# Sequential edits to a 70-residue minibinder against a Peptidase M60 domain-containing protein from *Allacma fusca*

Target, Peptidase M60 domain-containing protein (possibly one domain of it): MTPESYKVAVSEYISTGLDFNYWKSEPFLALMTYVQLQRAYGRTAFKQVFAKYRALPEEERPRNDQQKIDMWMTMFSRTVGEDLSSFLISWGHPVTDEARNSISDLPGSGLSMSDLLNH

Starting binder: MITLEEFIDIVVEAYYYVNGDPDDDDEEDREYVKKSFKKFVKKIKKAEKGDEDEDVEEVLRRLLEKFEEE

Here is the predicted structure of the unmutated complex.
Amino acid sequence: MTPESYKVAVSEYISTGLDFNYWKSEPFLALMTYVQLQRAYGRTAFKQVFAKYRALPEEERPRNDQQKIDMWMTMFSRTVGEDLSSFLISWGHPVTDEARNSISDLPGSGLSMSDLLNH
Amino acid sequence: MITLEEFIDIVVEAYYYVNGDPDDDDEEDREYVKKSFKKFVKKIKKAEKGDEDEDVEEVLRRLLEKFEEE
């Protein structure tokens, strides 16, 4: 796969209407989503988020797909101090308005999936 | 200074929290996901006209470095 090929894969994902089941089935999309986060915030941010997940009491662990999606967004946002809901929505993650509102005190990140297409 | 192996480990764990079964955190599931990402990187090597002997870490590092140049 060439550099233009992964841009084509992202364009194909857009053509699906950002179907999150498509994102889940295509490892390349996850790879690109997380490379943008790693570039912006570094591996330390990921390790801090992972430590928070490992420390979760059993009753606080996500129990369904929606809770997993929302928790990833809020957990990462609180860890880095920036609201990542728009970024994850640009990648088709169906975060709820409730989750977005819970971290609306944070400044927006400025990241977007479209950064891959313009660079 | 991130290595390809470290980045793949990060991606696998992140993917697991977003998509994985929270009650099923065993090594076998993690290895399956890890193999899926490694197989995908092998496809990238073929698309870039490389041999299957080409270092997959170099291929993916080149892709990551393109984002840093912007």
């Amino acid at each position: 796969m060439t550099p233009e090929s992964y841009k084509v894969a992202v364009s194909e994902y857009i053509s699906t209407g950002l179907d999150f089941n498509y994102w889940k089935s295509e490892p390349f999309l996850a790879l690109m989503t997380y490379v943008q986060l790693q570039r912006a915030y570094g591996r330390t941010a990921f390790k801090q988020v992972f430590a928070k997940y490992r420390a979760l009491p059993e009753e606080e662990r996500p129990r369904n797909d929606q809770q997993k999606i929302d928790m990833w967004m809020t957990m990462f946002s609180r860890t880095v101090g920036e609201d990542l809901s728009s970024f994850l929505i640009s990648w088709g993650h169906p975060v709820t308005d409730e989750a977005r509102n819970s971290i609306s005190d944070l400044p927006g990140s400025g990241l977007s999936m479209s950064d891959l297409l313009n660079h | 200074m991130i290595t390809l192996e470290e980045f793949i480990d990060i991606v696998v764990e992140a993917y697991y929290y977003v998509n994985g079964d929270p009650d099923d955190d065993d090594e076998e599931d993690r290895e399956y996901v890890k193999k899926s990402f490694k197989k995908f990187v092998k496809k990238i090597k073929k698309a870039e006209k490389g041999d299957e002997d080409e270092d997959v870490e170099e291929v993916l590092r080149r892709l990551l470095e393109k984002f840093e140049e912007e």

All structures and binding effects described here were computed, not measured, and could be wrong.

## 1. p.Phe7Tyr + p.Val11Thr

This mutant changed two helix 1 residues of the starting design, the first reference. Predicted affinity was essentially unchanged, and the reference stayed in place. Binder Phe7 had packed on target Leu31, Tyr34, Val35 and Gln38. Tyr7 kept only Leu31 and Val35, but its side chain gained a hydrogen bond to the backbone of Leu31. Thr11 kept the contacts of Val11 with target Leu31 and Tyr34 and added Ala30. The new polar contact may have offset the lost packing.

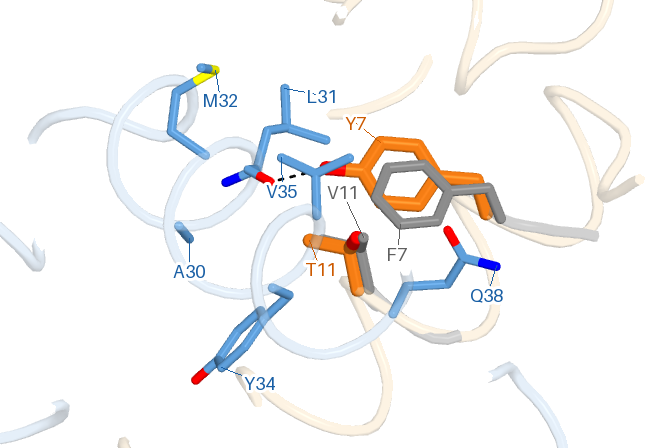
Close-up of p.Phe7Tyr + p.Val11Thr near target Leu31, Tyr34 and Val35, with the old side chains gray, the new ones orange and the target residues blue. In every panel, a dashed line is a polar contact in that particular model; the text goes by what most predictions agree on, which may be fewer bonds.

## 2. p.Tyr15His + p.Phe40Arg

One edit fell in helix 1 and the other in helix 2. Predicted affinity increased, and this mutant became the reference. Binder Tyr15 had packed on target Trp23 and Ala30, with its side chain hydrogen-bonded to the backbone of Lys24. His15 kept Trp23 but exchanged the rest for packing and a hydrogen bond with Tyr34. At position 40, Phe had packed on target Phe28, whereas Arg packed on Pro27. Binder Val18 also gained contact with Trp23. Contacts were mostly exchanged rather than added, so they do not clearly explain the gain or divide it between the edits.

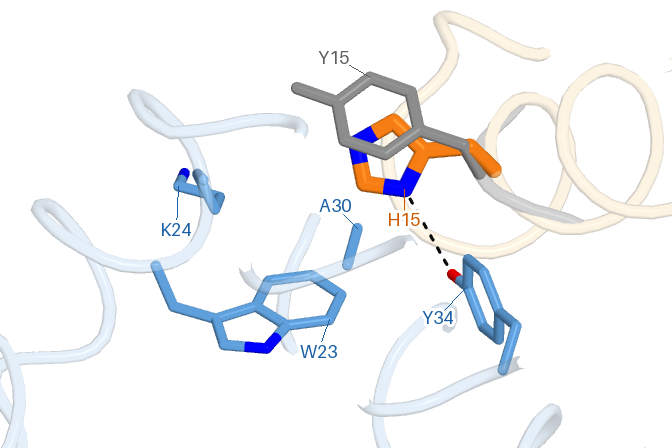
Close-up of p.Tyr15His beside target Trp23, Lys24, Ala30 and Tyr34.

## 3. p.Phe7Met

This single edit returned to position 7 in helix 1. It was expected to help, and the mutant became the reference. In the preceding reference, Phe7 packed on target Tyr34, Val35 and Gln38; Met7 kept all three and added Leu31. The modelled pose also shifted. Binder Tyr32, in helix 2, gained a side-chain hydrogen bond to the backbone of target Ser25, and both Tyr32 and Ser36 now packed on Pro27. In exchange, Ile10 lost Arg43, Val11 lost Tyr34 and Ala14 lost Phe46. Methionine's flexible hydrophobic chain probably suits this largely nonpolar patch.

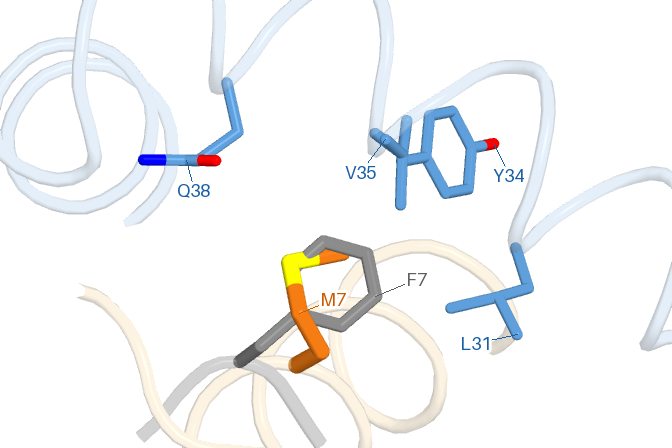
Close-up of p.Phe7Met against target Leu31, Tyr34, Val35 and Gln38.

## 4. p.Glu13Leu + p.Asn19His

Both edits lay in helix 1, Asn19 at its end. The mutant was expected to hurt binding, and the reference was kept. Glu13 had packed on target Phe50 and formed a salt bridge with Arg54; Leu13 kept only the packing. His19 held the contact of Asn19 with target Lys24 and added Phe20. Elsewhere, Ile10 gained Tyr34, Val11 gained Pro27 and Leu63 gained Ser5, while Ile2 lost Gln38 and Met7 lost Tyr34 and Val35. Loss of the charge pair with Arg54 may have contributed, but the two edits were not separated.

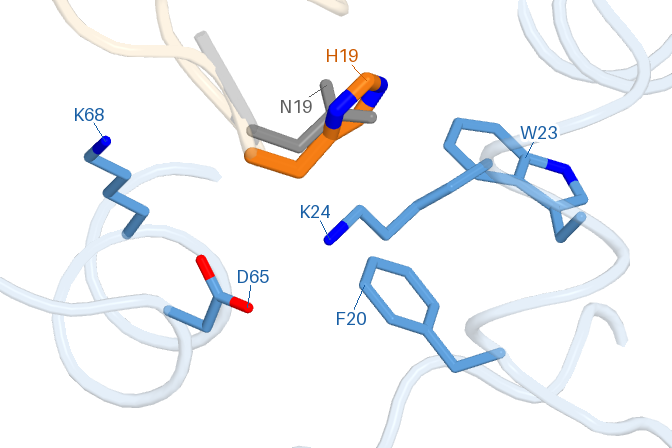
Close-up of p.Asn19His near target Phe20, Trp23, Lys24, Asp65 and Lys68.

## 5. p.Glu5Lys + p.Phe67Leu

These edits sat near the start of helix 1 and the end of helix 3. Predicted affinity increased, and the mutant became the reference. Neither Glu5 nor Lys5 held a lasting contact with the target. Phe67 had reached the target in the starting design but no longer did so steadily in the reference. Leu67 packed on target Tyr6, Met32 and Val35, and the backbone of neighboring Glu68 gained a hydrogen bond to Arg39. The smaller hydrophobic side chain may have fitted better here, though any share due to Lys5 is unknown.

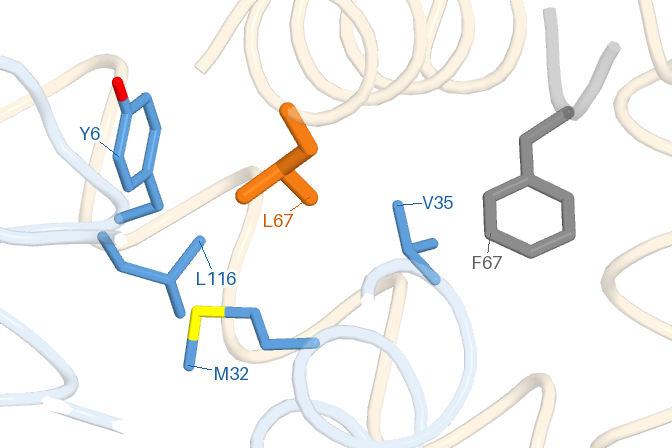
Close-up of p.Phe67Leu with target Tyr6, Met32, Val35 and Leu116, the old binder being laid onto the new pose.

## 6. p.Val18Glu + p.Leu63His

This mutant placed polar side chains late in helix 1 and in helix 3. Predicted affinity increased by a large margin, and it became the reference. Val18 had packed on target Trp72; Glu18 kept that contact and added hydrogen bonds to Tyr34 and His93. Leu63 had packed on target Phe28, whereas His63 packed on Pro3 and Tyr6 and hydrogen-bonded to Ser5. Binder Val11, Ala14 and His15 gained contacts with Tyr34, Phe46 and Trp23, respectively. Against this, Met7 lost Leu31, Ile10 lost Phe50 and Lys43 lost its salt bridge with Glu12. The new hydrogen bonds probably contributed, but the edits cannot be credited separately.

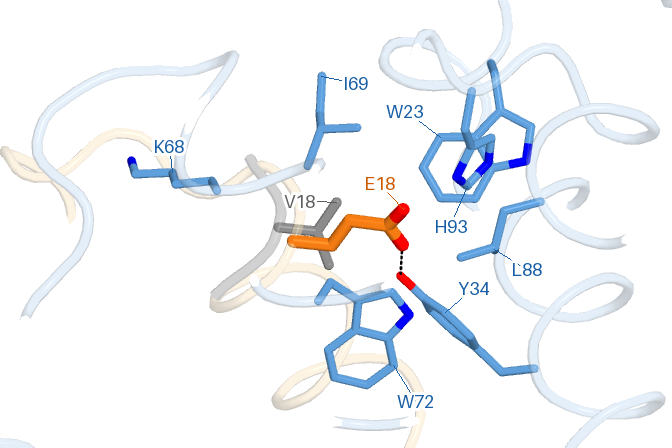
Close-up of p.Val18Glu among target residues including Tyr34, Trp72 and His93.

## 7. p.Val11Gly + p.Phe37Met

Here hydrophobic residues were changed in helices 1 and 2. Predicted affinity decreased by a large margin, leaving the reference unchanged. Val11 had packed on target Leu31 and Tyr34, contacts that became marginal with Gly11. Phe37 had packed on target Pro27, Phe28 and Leu31; Met37 lost Phe28. The pose shifted, bringing Glu6 to Arg43, Met7 to Leu31 and Ile10 to Phe50. It also cost His15 its contact with Trp23, Asn19 its contact with Lys24, and Tyr32 its side-chain hydrogen bond to the Lys24 backbone. Lost hydrophobic contact is a likely reason, with the two edits unresolved.

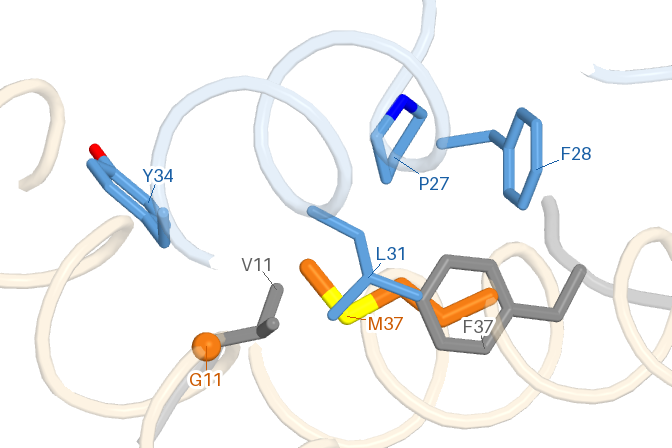
Close-up of p.Val11Gly + p.Phe37Met with target Pro27, Phe28, Leu31 and Tyr34.

## 8. p.Leu64Asn

This edit put a polar side chain in helix 3. It was expected to hurt badly, so the reference remained. Leu64 made only marginal contact with target Tyr6 and Val35, and Asn64 did the same, so direct contacts do not explain the result. Losses appeared elsewhere: the side-chain hydrogen bond from Tyr32 to the Lys24 backbone, the packing of Lys66 on Met1, and the salt bridge between Glu68 and Arg39. Perhaps this position simply favors a hydrophobic side chain over a polar one.

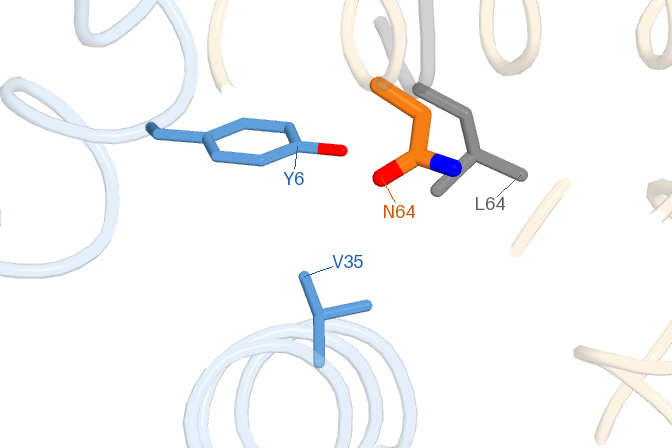
Close-up of p.Leu64Asn near target Tyr6 and Val35.

## 9. p.Glu18Arg

The charge at position 18, late in helix 1, was reversed. Predicted affinity was about the same, and the reference was retained. Arg18 still packed on target Trp72 and hydrogen-bonded to His93, but it lost the bond to Tyr34. Glu6 gained Arg43, Met7 gained Leu31, and Lys43 formed a salt bridge with Glu12. Meanwhile Val11 lost Tyr34, Ala14 lost Phe46 and His15 lost Trp23. The near-even exchange suggests that a negative charge is not essential here, provided the side chain can still hydrogen-bond.

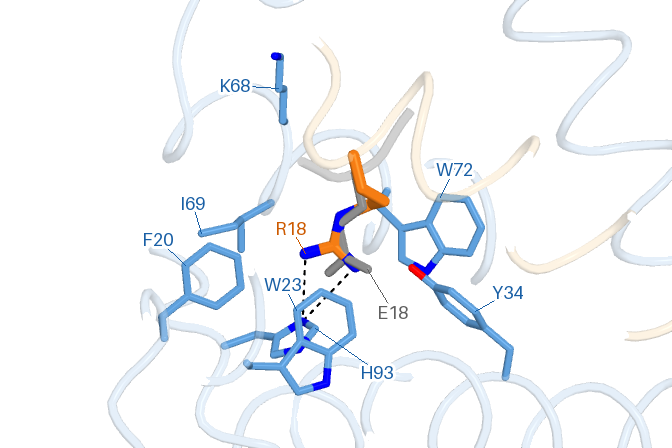
Close-up of p.Glu18Arg with target residues including Tyr34, Trp72 and His93.

## 10. p.His15Tyr + p.Lys66His

This mutant restored the starting residue at position 15 and changed Lys66 in helix 3. A large decrease in predicted affinity followed, and the reference stood. Tyr15 kept target Trp23 and gained Lys24, including a side-chain hydrogen bond to its backbone. Lys66 had packed on target Met1 and Pro3 and shared a backbone-to-backbone hydrogen bond with Met1; His66 kept only Pro3. Tyr32 lost its bond to the Lys24 backbone, and both Tyr32 and Val33 lost Pro27. The lost anchoring at Met1 fits the decline better than the richer contacts of Tyr15 do, but neither edit was isolated.

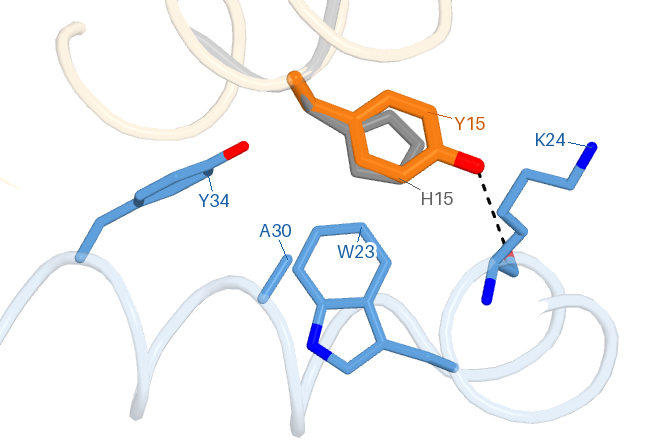
Close-up of p.His15Tyr beside target Trp23, Lys24, Ala30 and Tyr34.

## 11. p.Pro22Gly + p.Asp25Ala

Both edits fell in the loop joining helices 1 and 2. Predicted affinity hardly changed, and the reference was not replaced. Pro22 had only grazed target Lys68, a contact that Gly22 lost, while position 25 had no steady partner before or after. His15 gained a side-chain hydrogen bond to the Lys24 backbone, and Lys43 a salt bridge with Glu12. Binder Asp21, however, came close to target Asp65, which carries the same charge. These favorable and unfavorable changes may have roughly cancelled.

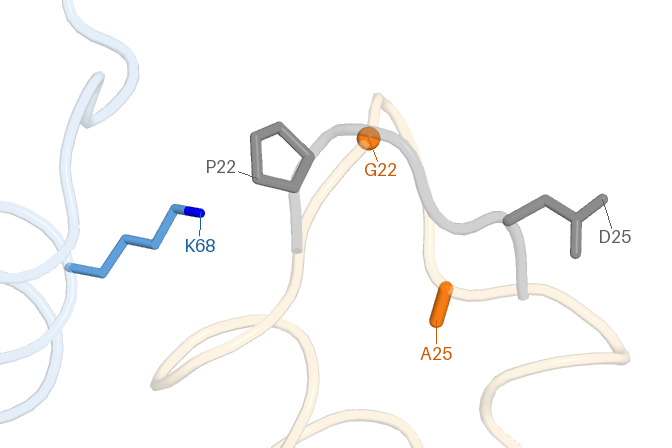
Close-up of p.Pro22Gly + p.Asp25Ala with target Lys68.

## 12. p.Asp25Ala

This mutant carried the loop edit at position 25 alone. It was expected to hurt by a large margin, and the reference held. Neither Asp25 nor Ala25 made a steady target contact. In helix 1, Met7 gained Leu31, Ile10 gained Tyr34 and Val11 gained Pro27, but Met7 lost Tyr34 and Val35, and nearby Ile2 lost Gln38. These contacts do not explain so large a drop, especially as the same edit was neutral alongside p.Pro22Gly.

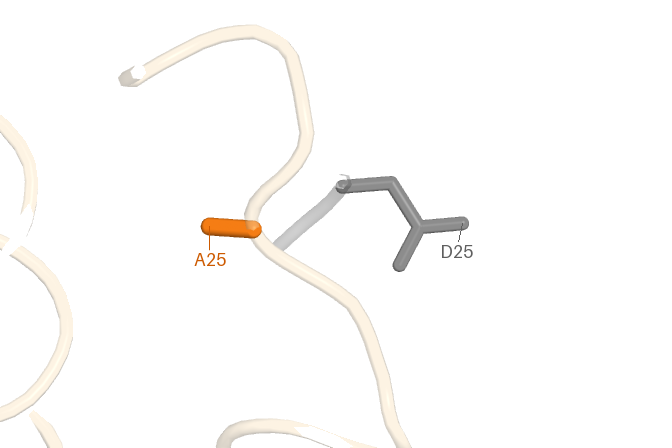
Close-up of p.Asp25Ala, where no target residue is near enough to be drawn.

## 13. p.Val11Ile + p.Leu60Ala

One hydrophobic side chain was enlarged in helix 1 and another shortened in helix 3. Predicted affinity decreased by a large margin; the reference was unchanged. Ile11 kept the packing of Val11 on target Leu31 and Tyr34. Leu60 had brushed Phe28 and Leu31, and Ala60 reached neither. Leu67 gained Tyr6, but Tyr32 lost its bond to the Lys24 backbone, Phe37 lost Pro27 and His63 lost Pro3. The smaller side chain at position 60 is the likelier source of the loss, though this remains an inference from a paired change.

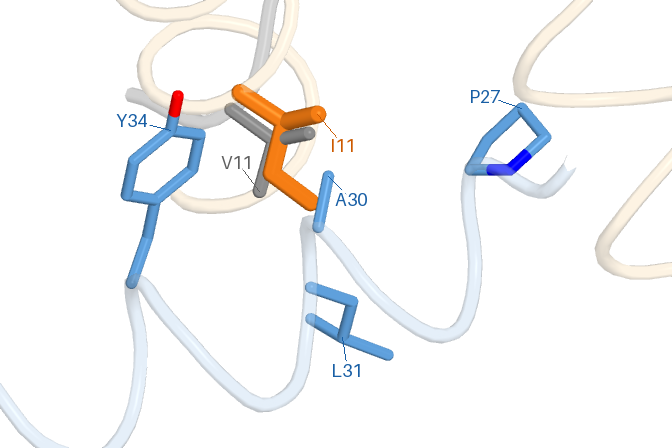
Close-up of p.Val11Ile with target Pro27, Ala30, Leu31 and Tyr34.

## 14. p.Glu13Arg + p.Asp23Ser

A helix 1 charge was reversed and a loop charge removed. The mutant was expected to hurt greatly, and the reference stayed. Arg13 still packed on target Phe50, but it replaced the salt bridge with Arg54 by a close approach of like charges. Position 23 touched nothing steadily in either form. Met7 gained Leu31, Ile10 Tyr34 and Val11 Pro27, while Ile2 lost Gln38 and Met7 lost Tyr34 and Val35. Repulsion between Arg13 and target Arg54 probably contributed.

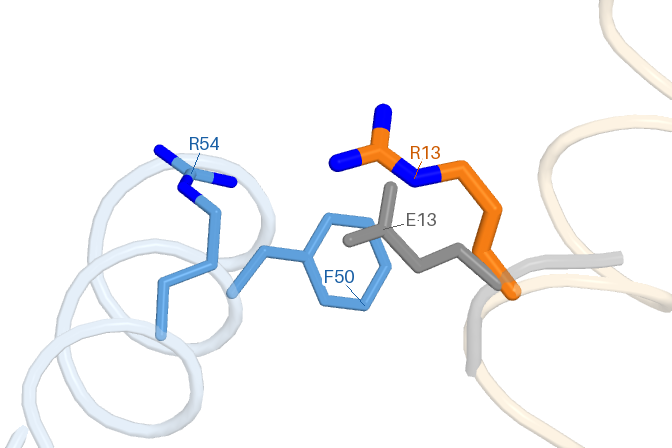
Close-up of p.Glu13Arg facing target Phe50 and Arg54.

## 15. p.Glu57Asn

This single edit lay in helix 3. Predicted affinity decreased by a large margin, and the reference was kept. Glu57 had no steady target contact, whereas Asn57 hydrogen-bonded to target Gln38 and packed on Arg39. Over the same change, Lys66 lost both its backbone hydrogen bond with Met1 and its packing there, and Leu67 lost Arg39. The local gain evidently did not compensate in the prediction, perhaps because of these losses farther along the helix.

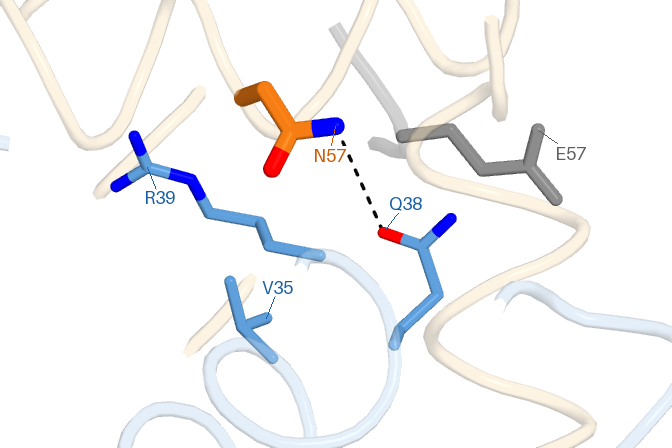
Close-up of p.Glu57Asn near target Val35, Gln38 and Arg39, the old binder being laid onto the new pose.

## 16. p.Glu18Asp + p.Leu64His

This mutant shortened the acid in helix 1 and put a polar ring in helix 3. It was expected to hurt by a large margin, so the reference remained. Asp18 preserved the hydrogen bonds to target Tyr34 and His93 and the packing on Trp72, and also packed on Tyr34 and His93. His64 kept a marginal contact with Tyr6 but lost Val35. Pro22 gained target Asn64, while Leu67 lost Arg39. With contacts at position 18 intact, the polar replacement of Leu64 is the likelier problem, but the pair leaves doubt.

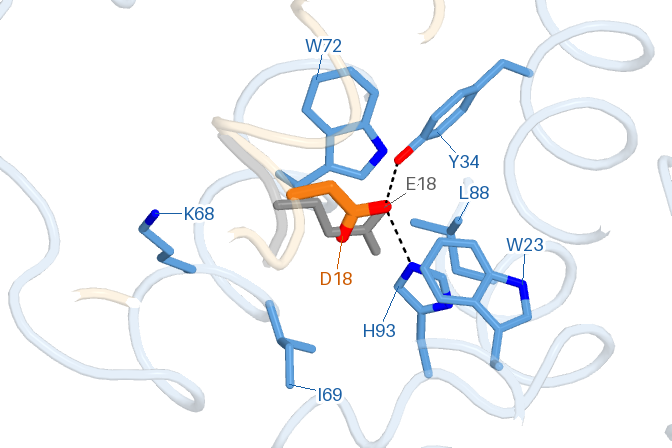
Close-up of p.Glu18Asp with target residues including Tyr34, Trp72 and His93.

## 17. p.Glu18Gln + p.His63Tyr

The edits neutralized position 18 and enlarged the ring at position 63. Predicted affinity decreased by a large margin, and the reference did not change. Gln18 kept target Trp72 and the hydrogen bonds to Tyr34 and His93, and added Trp23. Tyr63 packed on Met1, Ser5, Tyr6 and Phe28, but lost Pro3 and the hydrogen bond to Ser5. Glu48 and Glu70 gained hydrogen bonds to Ser5 and Tyr6, and Leu67 packed on Tyr6. Ala14 lost Phe46, His15 lost Trp23 and Lys66 lost its backbone bond with Met1. The many gains leave the drop only partly explained.

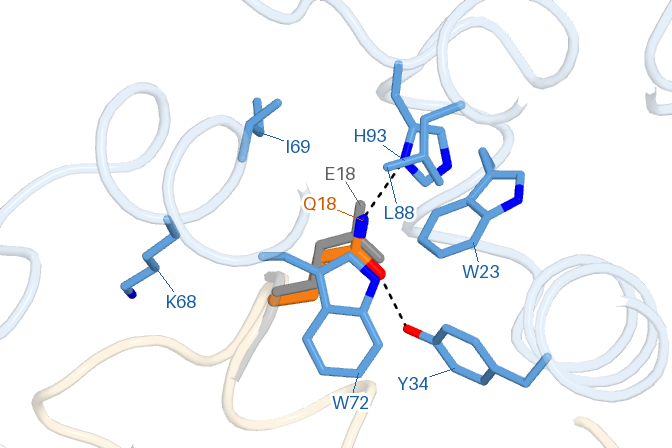
Close-up of p.Glu18Gln with target residues including Trp23, Tyr34, Trp72 and His93.

## 18. p.Glu13Lys + p.Glu18Arg

Two acids in helix 1 became basic. The mutant was expected to hurt by a large margin, and the reference was retained. Lys13 kept target Phe50 but lost the salt bridge with Arg54. Arg18 was left with a marginal contact at Lys68. In the shifted pose, Met7 gained Leu31, Ile10 Tyr34 and Val11 Ala30, while Ile2 lost Gln38 and Met7 lost Tyr34 and Val35. As p.Glu18Arg alone was neutral, the loss of negative charge at position 13, or the combination, is the likelier cause.

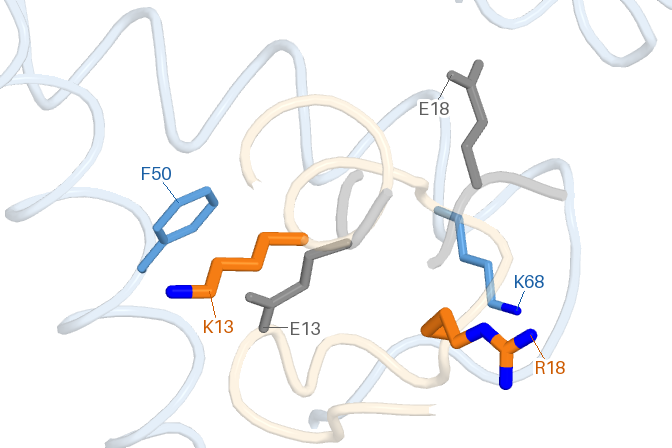
Close-up of p.Glu13Lys + p.Glu18Arg near target Phe50 and Lys68, the old binder being laid onto the new pose.

## Final design

The best design was the mutant from trial 6, predicted to bind far better than the starting binder. It carries p.Glu5Lys, p.Phe7Met, p.Tyr15His, p.Val18Glu, p.Phe40Arg, p.Leu63His and p.Phe67Leu.

Final binder: MITLKEMIDIVVEAHYYENGDPDDDDEEDREYVKKSFKKRVKKIKKAEKGDEDEDVEEVLRRHLEKLEEE

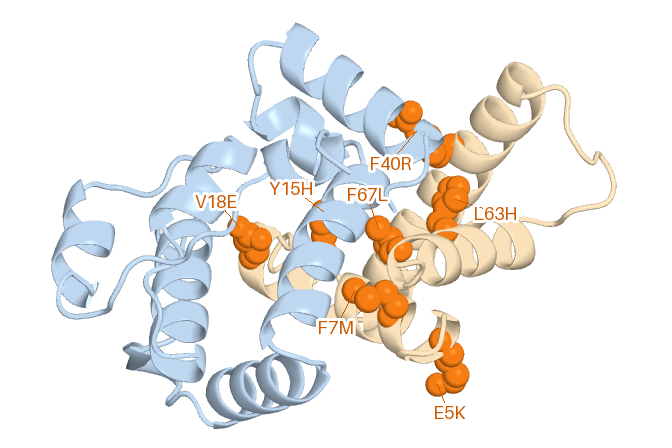
The whole final complex, with the target pale blue, the binder pale orange and the side chains that differ from the start shown as orange spheres.

## What this target wants from a binder

The predictions favor a helix 1 with a hydrophobic face toward target Leu31, Tyr34 and Val35. Methionine did best at position 7, and valine at position 11 was not improved upon, though its replacements were tested only in pairs. Position 13 favors an acid facing Arg54: Leu, Arg and Lys all accompanied losses, each beside another edit. Position 18 favors a side chain that packs on Trp72 and hydrogen-bonds to His93, and either Glu or Arg served.

In helix 2, Phe37 covers Pro27, Phe28 and Leu31, while Arg40 forms salt bridges with Glu12 and Glu26 in the final model. In helix 3, histidine at position 63 suits Ser5, Pro3 and Tyr6, leucine suits position 67, and Lys66 helps hold Met1; the evidence for all three comes from paired edits. Leucine at position 64 seems worth keeping despite its slight contact, since asparagine alone was costly.

The predictions advise against basic residues near Arg54 and polar replacements at position 64. They also caution against judging an edit by its own contacts alone: p.Glu57Asn gained contacts yet ranked far lower, and p.Asp25Ala touched nothing yet did the same.